The target, a flavin reductase family protein from Actinomycetes: MTSIMGDADMEAPAAVDPLLLRSAMGRFATGVTVISNASETGDVHAMTANAFMSVSLDPALVLVSLGNRAKMAARLGDSDHYGVSILAHSQESIARRFAGSQHPMPPPLFDWLGRVPVVAGSLVQLGARIVDRHIAGDHTLFIAEVQQLQLRDGEPLLFHTGSFKLVQVGVTNSLWES

The starting design, a 65-residue minibinder: SLTKEQFLEAVEYLQENYLVEDEDLKLMRKYYKEYKENGDEEAYIKLAYIMAKYDPDGFFFYLFQ

Backbone model:
Amino acid sequence: MTSIMGDADMEAPAAVDPLLLRSAMGRFATGVTVISNASETGDVHAMTANAFMSVSLDPALVLVSLGNRAKMAARLGDSDHYGVSILAHSQESIARRFAGSQHPMPPPLFDWLGRVPVVAGSLVQLGARIVDRHIAGDHTLFIAEVQQLQLRDGEPLLFHTGSFKLVQVGVTNSLWES
Amino acid sequence: SLTKEQFLEAVEYLQENYLVEDEDLKLMRKYYKEYKENGDEEAYIKLAYIMAKYDPDGFFFYLFQ
């Protein structure tokens, strides 16, 4: 709208309430990841995120969306790699540690995929080279080519409606198995 | 609700892991105080909006339950 806002019938639509948008997005159940990298001195930095997605199979691309105010976003701006750990159902305490909950005394163990740290015991550990950084509003999309990938059997940790949750085992698997 | 200890721990985490604007930090402390000392529900809502700038996915949601 212009500086002559006296014309009341020319109103722009109200911006969507950020808390309502967060609540709406919370209904979209996701897995939980830990995004990690290492400094030049070998210090591991890690942050819990659920804004992770597959992008492409050829080339093999993934994406993580991080708020521009996160120090991890700045670190990935200056780095050429990141690790992704898709957390298992038993790893809720690790998810909470890197999401601003109370810090348990010992940090979790990290495995290393070359120079890329990843959380030990996760369902999926991947190391990826950043190929594009796209600023999208108050976030940056870090598109990366997967270079190392390790999988483990198990059930995922889920995030839904602001809470960590578990998959109900058996029902879906039975349908696919028959 | 959010105890003083929990609030201070959350602020410390934000400063450690996020580029927290000085004004937001000042406002978070102000609104928390108004909420806890006066029961000001509007201050609690304002605090939630500021926290959402740094935790858009709602991982801090446990702190407000």
């Amino acid at each position: 709208m212009t500086s002559i806002m006296g014309d009341a019938d020319m109103e722009a639509p109200a911006a969507v309430d950020p808390l309502l948008l967060r609540s709406a997005m919370g209904r979209f159940a996701t897995g939980v990841t830990v995004i990690s990298n290492a400094s030049e001195t070998g210090d591991v930095h890690a942050m819990t995120a659920n804004a992770f997605m597959s992008v492409s199979l050829d080339p093999a691309l993934v994406l993580v969306s991080l708020g521009n105010r996160a120090k991890m976003a700045a670190r990935l701006g200056d780095s050429d790699h990141y690790g992704v750990s898709i957390l298992a159902h038993s790893q809720e305490s690790i998810a909470r540690r890197f999401a601003g909950s109370q810090h348990p005394m010992p940090p979790p163990l990290f495995d290393w995929l070359g120079r890329v740290p990843v959380v030990a015991g996760s369902l999926v550990q991947l190391g990826a080279r950043i190929v594009d950084r796209h600023i999208a509003g108050d976030h940056t999309l870090f598109i990366a080519e997967v270079q190392q990938l390790q999988l483990r059997d198990g059930e995922p940790l889920l995030f839904h409606t602001g809470s960590f949750k578990l998959v109900q085992v058996g029902v879906t698997n039975s349908l696919w198995e028959s | 609700s959010l105890t003083k200890e929990q609030f201070l721990e959350a602020v410390e985490y934000l400063q450690e892991n996020y580029l927290v604007e000085d004004e937001d930090l000042k406002l978070m402390r102000k609104y928390y105080k108004e909420y806890k000392e006066n029961g000001d529900e509007e201050a609690y809502i304002k605090l939630a909006y500021i926290m959402a700038k740094y935790d858009p996915d709602g991982f801090f949601f446990y702190l407000f339950q």

The binder's first helix and the following loop meet the target around Arg69 to Lys71 and Phe98 to Gln102. Its third helix and the next loop reach target Asp17 to Arg22, Arg69 and a patch that includes Thr48, Phe159 and Phe164. All structures and outcomes here are computed rather than measured. Each step tests a substitution in the parent sequence, meaning the best design so far.

Problem 1. Binder Leu19, in the loop after the first helix, makes a backbone hydrogen bond with target Arg69 and rests against target Lys71. Is L19F predicted to bind better than the parent sequence, worse, or the same?

Solution. Better, and L19F is carried forward. Phe19 keeps those contacts and adds target Ala70 and Ala74. The broad ring probably covers these small nonpolar residues more fully than leucine can.

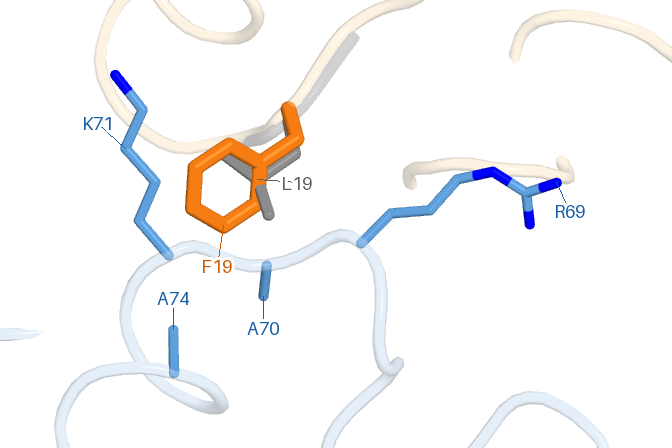
L19F beside target Arg69, Ala70, Lys71 and Ala74, with the old side chain gray, the new one orange and target residues blue. The close-ups each come from a single predicted structure, whose polar contacts are dashed; some don't hold up in repeat predictions, and the text doesn't count them.

Problem 2. In the same loop, binder Tyr18 lies against target Met47, Arg69 and Ala70. Is Y18F expected to be neutral for binding?

Solution. No, it is predicted to be beneficial, and it joins the parent sequence. Phe18 touches the same residues, while elsewhere binder Asp55 gains a salt bridge with target Arg22. The hydroxyl had no hydrogen bond to the target, so a purely nonpolar ring may suit this spot better.

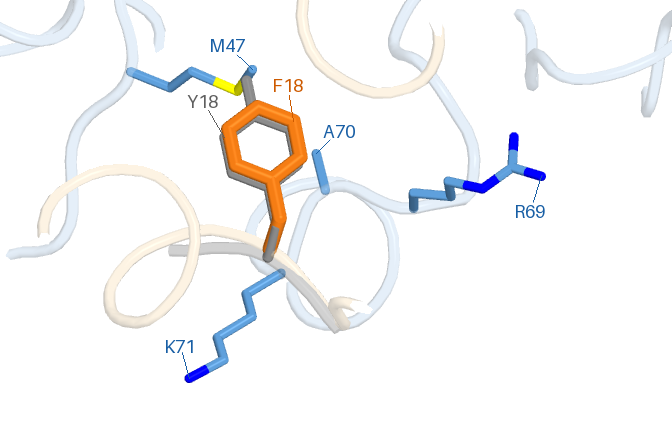
Y18F with target Met47, Arg69, Ala70 and Lys71.

Problem 3. Binder Phe59, in the loop before the fourth helix, nestles among target Thr48, Ala49, Asn50, Ala99, Phe159 and Phe164. Say whether F59Y hurts or helps predicted binding.

Solution. It hurts, so Phe59 stays. Tyrosine gains a hydrogen bond to the backbone of target Asn50 but no longer packs against that residue or Ala49. The bond apparently does not repay the cost of fitting a hydroxyl into a largely nonpolar pocket.

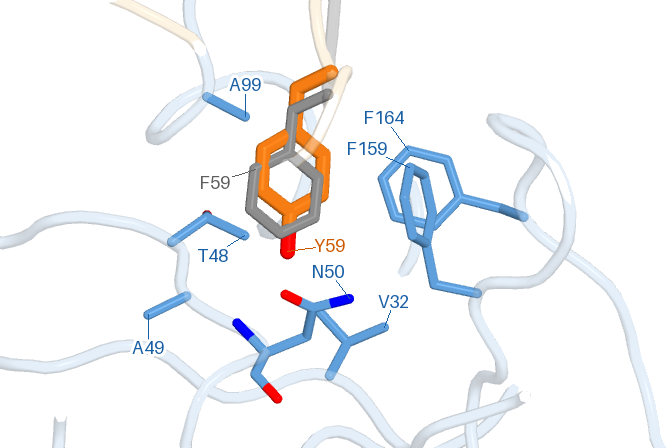
F59Y among target Val32, Thr48, Ala49, Asn50, Ala99, Phe159 and Phe164.

Problem 4. The neighboring binder residue, Gly58, only grazes target Arg22, Phe159 and Gly162. Does G58H come out better, worse or the same in predicted binding?

Solution. Worse, and it is dropped. His58 hydrogen-bonds to the backbone of target Ala99, but binder Glu9 loses target Gln102, and binder Tyr13 loses both its hydrogen bond and its packing with target Phe98. The added bulk probably nudges the first helix out of place.

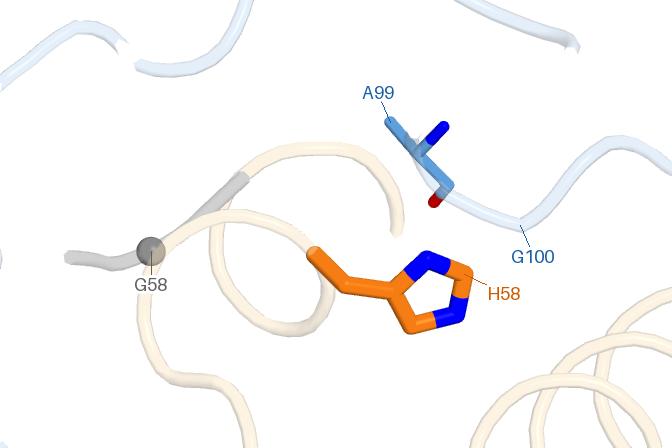
G58H near target Ala99 and Gly100, with the old binder laid onto the new pose.

Problem 5. Binder Tyr49, in the third helix, hydrogen-bonds to target Asp17 and leans on Asp17, Pro18 and Leu19 of the target. Is Y49F a neutral change for modelled binding?

Solution. No, it is detrimental, and tyrosine is retained. Phe49 touches only target Leu19, and the salt bridge from binder Asp55 to target Arg22 disappears. Unlike the hydroxyl at binder position 18, this one has a partner on the target and likely holds the ring in place.

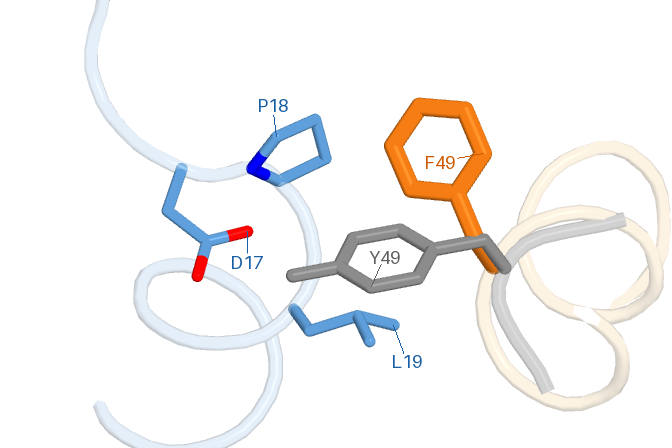
Y49F with target Asp17, Pro18 and Leu19.

Problem 6. Binder Phe61, in the fourth helix, makes only glancing contact with target Arg22. Should F61E be expected to hurt or help binding?

Solution. It helps in the prediction and is carried forward. Glu61 settles against target Arg22. No salt bridge forms between them, but a negative charge plausibly suits the arginine's surroundings better than an underused hydrophobic ring.

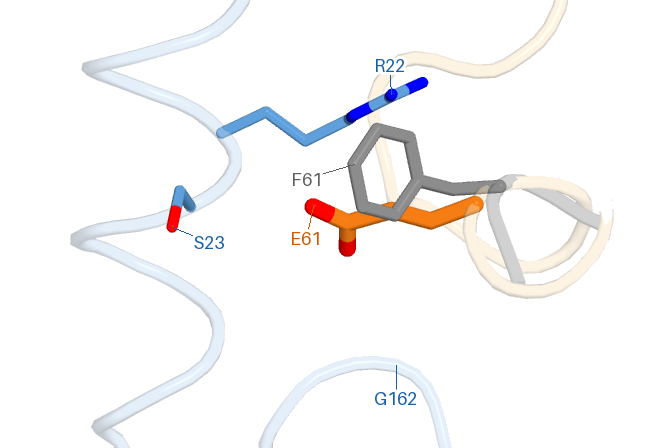
F61E near target Arg22, Ser23 and Gly162.

Problem 7. Binder Tyr54, at the end of the third helix, rests on target Arg69. Is predicted binding better, worse or the same with Y54M?

Solution. Worse, so Tyr54 stays. Methionine hardly reaches the arginine, and the binder shifts on the target. Binder Asp57 gains a hydrogen bond to target His139 but leaves Asn50, while binder Phe60 and Glu61 lose target Gly100 and Arg22, respectively. A flat ring probably braces against arginine better than a flexible chain does.

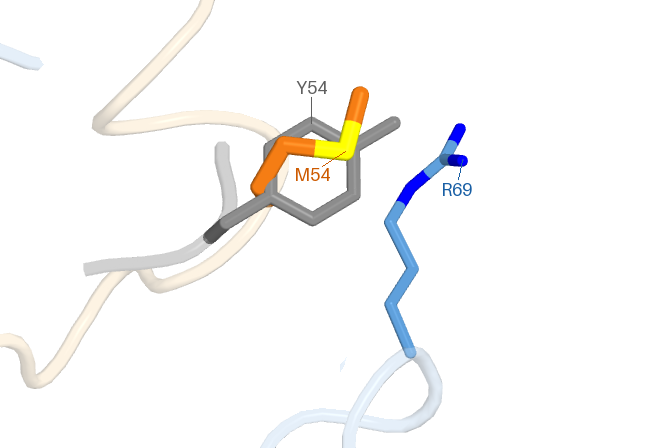
Y54M beside target Arg69.

Problem 8. Binder Asp57, in the loop after the third helix, contacts target Asn50. Is D57Q neutral as far as predicted binding goes?

Solution. No, it is detrimental and is set aside. Gln57 still touches target Asn50, and binder Ala52 gains contact with target Arg22. The contacts do not explain the decline.

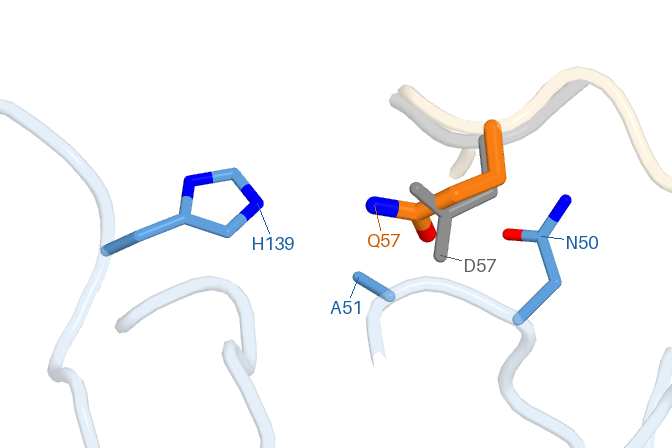
D57Q with target Asn50, Ala51 and His139.

Problem 9. Binder Ala52, in the third helix, just brushes target Leu19 and Arg22. Say whether A52V hurts or helps modelled binding.

Solution. Neither, so the parent sequence stands. Valine makes firmer contact with both target residues, yet the result is about the same. Its branched side chain is less comfortable in a helix than alanine, which may offset the gain.

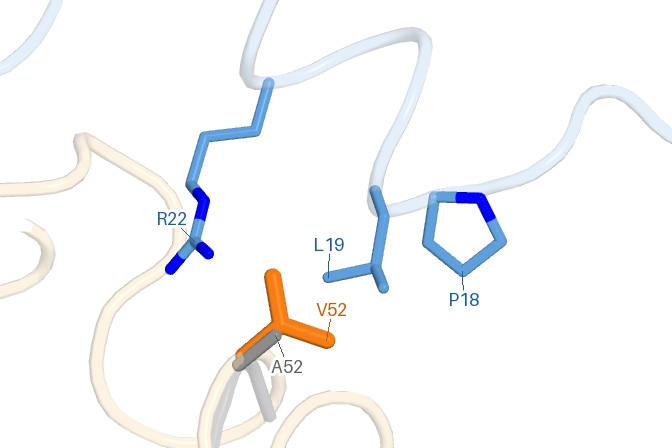
A52V near target Pro18, Leu19 and Arg22.

Problem 10. One helical turn earlier, binder Ala48 lightly touches target Leu19. Is the A48L variant expected to bind better, worse or the same?

Solution. Worse by the prediction, and alanine remains. Leucine still only skims target Leu19, and binder Glu61 loses its contact with target Arg22. The extra bulk finds no new surface and may disturb nearby packing.

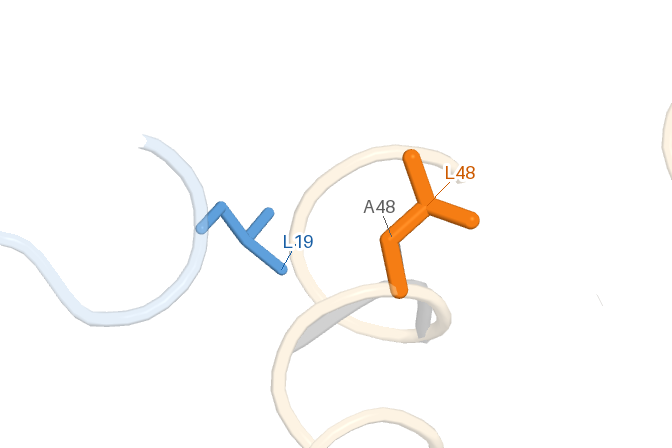
A48L beside target Leu19.

Problem 11. Binder Lys46, also in the third helix, has no consistent contact with the target. Is K46N predicted to be neutral for binding?

Solution. Yes, about neutral, and it is not adopted. Asparagine finds no lasting partner either, which is probably why losing the charge matters little.

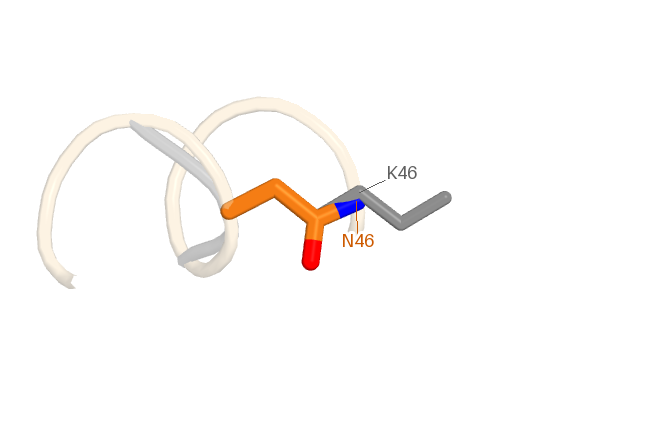
K46N, with no target residue close enough to be drawn.

Problem 12. Binder Pro56, in the loop after the third helix, sits against target His139. Does P56S hurt or help computed binding?

Solution. Neither, and proline stays. Ser56 hydrogen-bonds to target His139, and binder Asp57 gains a hydrogen bond to the backbone of target Asn50. These bonds may roughly balance the loss of proline's packing and rigidity.

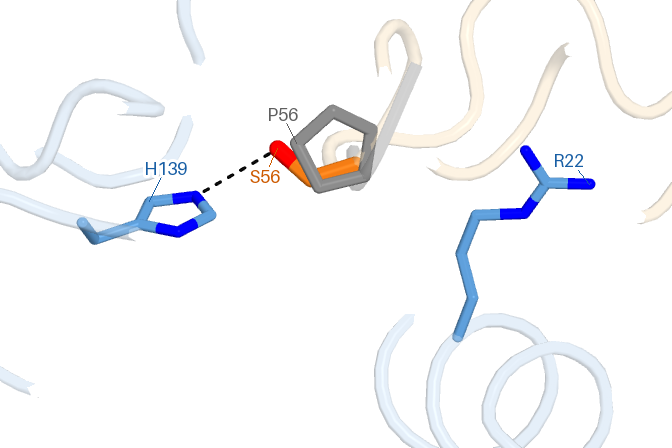
P56S with target Arg22 and His139.

Problem 13. Binder Tyr13, in the first helix, hydrogen-bonds to the backbone of target Phe98 and lies along Phe98, Ala99 and Gly100. Is Y13L better, worse or the same for predicted binding?

Solution. Far worse, and it is discarded. Leucine touches target Gly100 and Ser101, giving up the hydrogen bond and the contacts with Phe98 and Ala99. Binder Phe60 picks up target Ala99, but that evidently cannot replace the tyrosine's ring and hydroxyl.

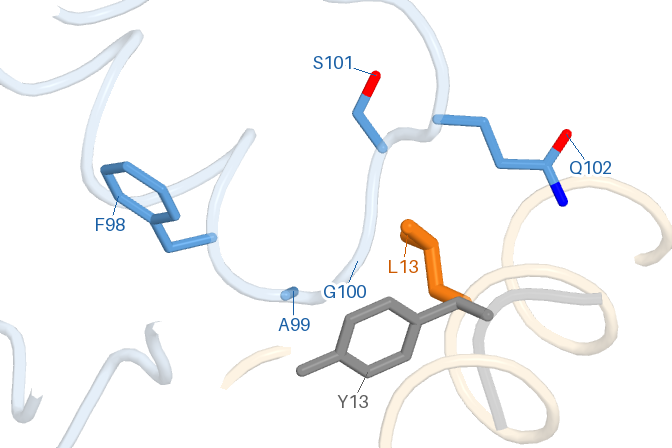
Y13L along target Phe98, Ala99, Gly100, Ser101 and Gln102.

Problem 14. The parent sequence still has Tyr13 on target Phe98 to Gly100, hydrogen-bonded to the Phe98 backbone. Is Y13K a neutral change for predicted binding?

Solution. No, it is highly detrimental, so Tyr13 stays. Like leucine, lysine reaches only target Gly100 and Ser101, and although it can donate hydrogen bonds, it makes none to Phe98. Both results suggest that this surface favors a rigid ring with a well-placed donor, though they do not separate the two features.

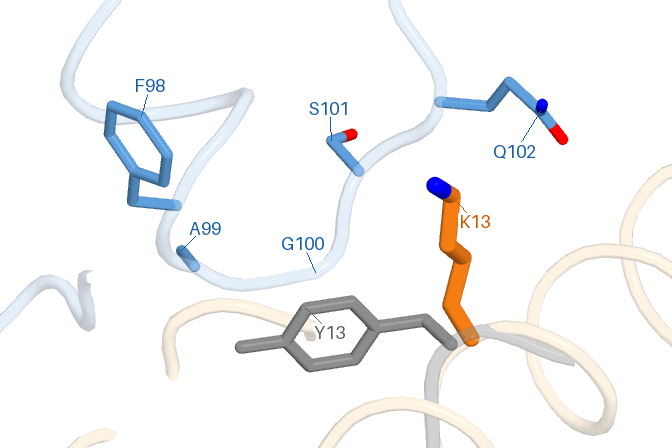
Y13K along target Phe98, Ala99, Gly100, Ser101 and Gln102.

Problem 15. Binder Asp55, just after the third helix, holds target Arg22 through a salt bridge and a backbone hydrogen bond. Say whether D55N is predicted to hurt or help binding.

Solution. It hurts greatly and is not kept. The backbone bond survives, but the salt bridge goes, as does the packing of binder Tyr13, Phe60 and Glu61 against target Phe98, Gly100 and Arg22, respectively. Asparagine has nearly the shape of aspartate, so the missing charge is the likely cause.

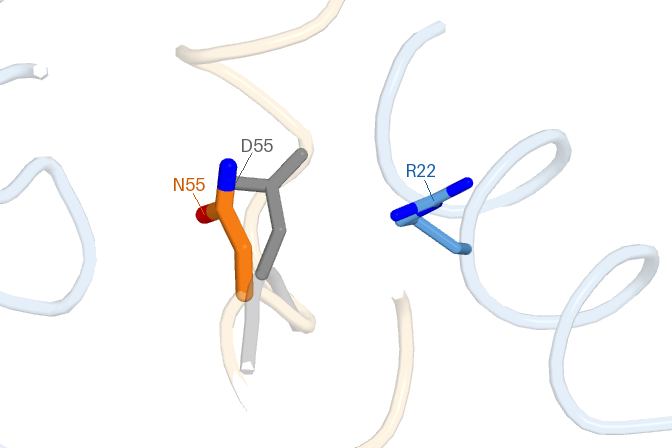
D55N beside target Arg22.

The best design overall carries Y18F + L19F + F61E. It has a confidently modelled interface and is predicted to bind far better than the starting design.

Its sequence: SLTKEQFLEAVEYLQENFFVEDEDLKLMRKYYKEYKENGDEEAYIKLAYIMAKYDPDGFFEYLFQ

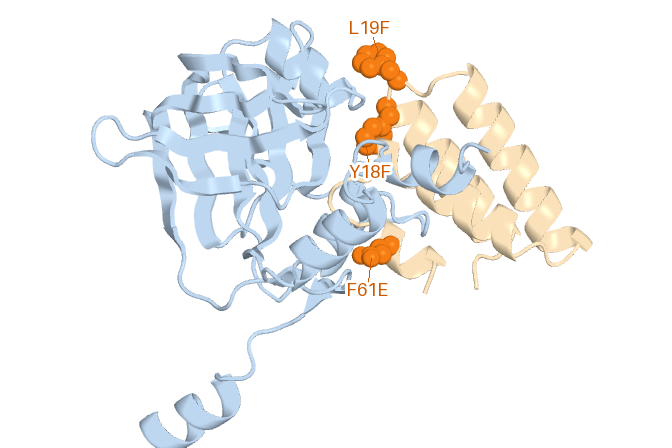
The final complex, with the target pale blue, the binder pale orange and the side chains that differ from the start as orange spheres.

The predictions favor a binder that presents phenylalanines at positions 18, 19 and 59: the first two against target Met47 and Arg69 to Ala74, the last in the pocket by target Phe159 and Phe164. They favor tyrosines at binder positions 13 and 49, which hydrogen-bond to the target's Phe98 backbone and Asp17, and at 54, against target Arg69. Near target Arg22 they favor acidic side chains, with binder Asp55 forming the salt bridge and Glu61 alongside.

Binder positions 46, 52 and 56 tolerate the substitutions tried. The predictions argue against added bulk at 48 or 58, glutamine in place of Asp57, and a hydroxyl at 18 or 59, and most strongly against replacing Tyr13 or neutralizing Asp55.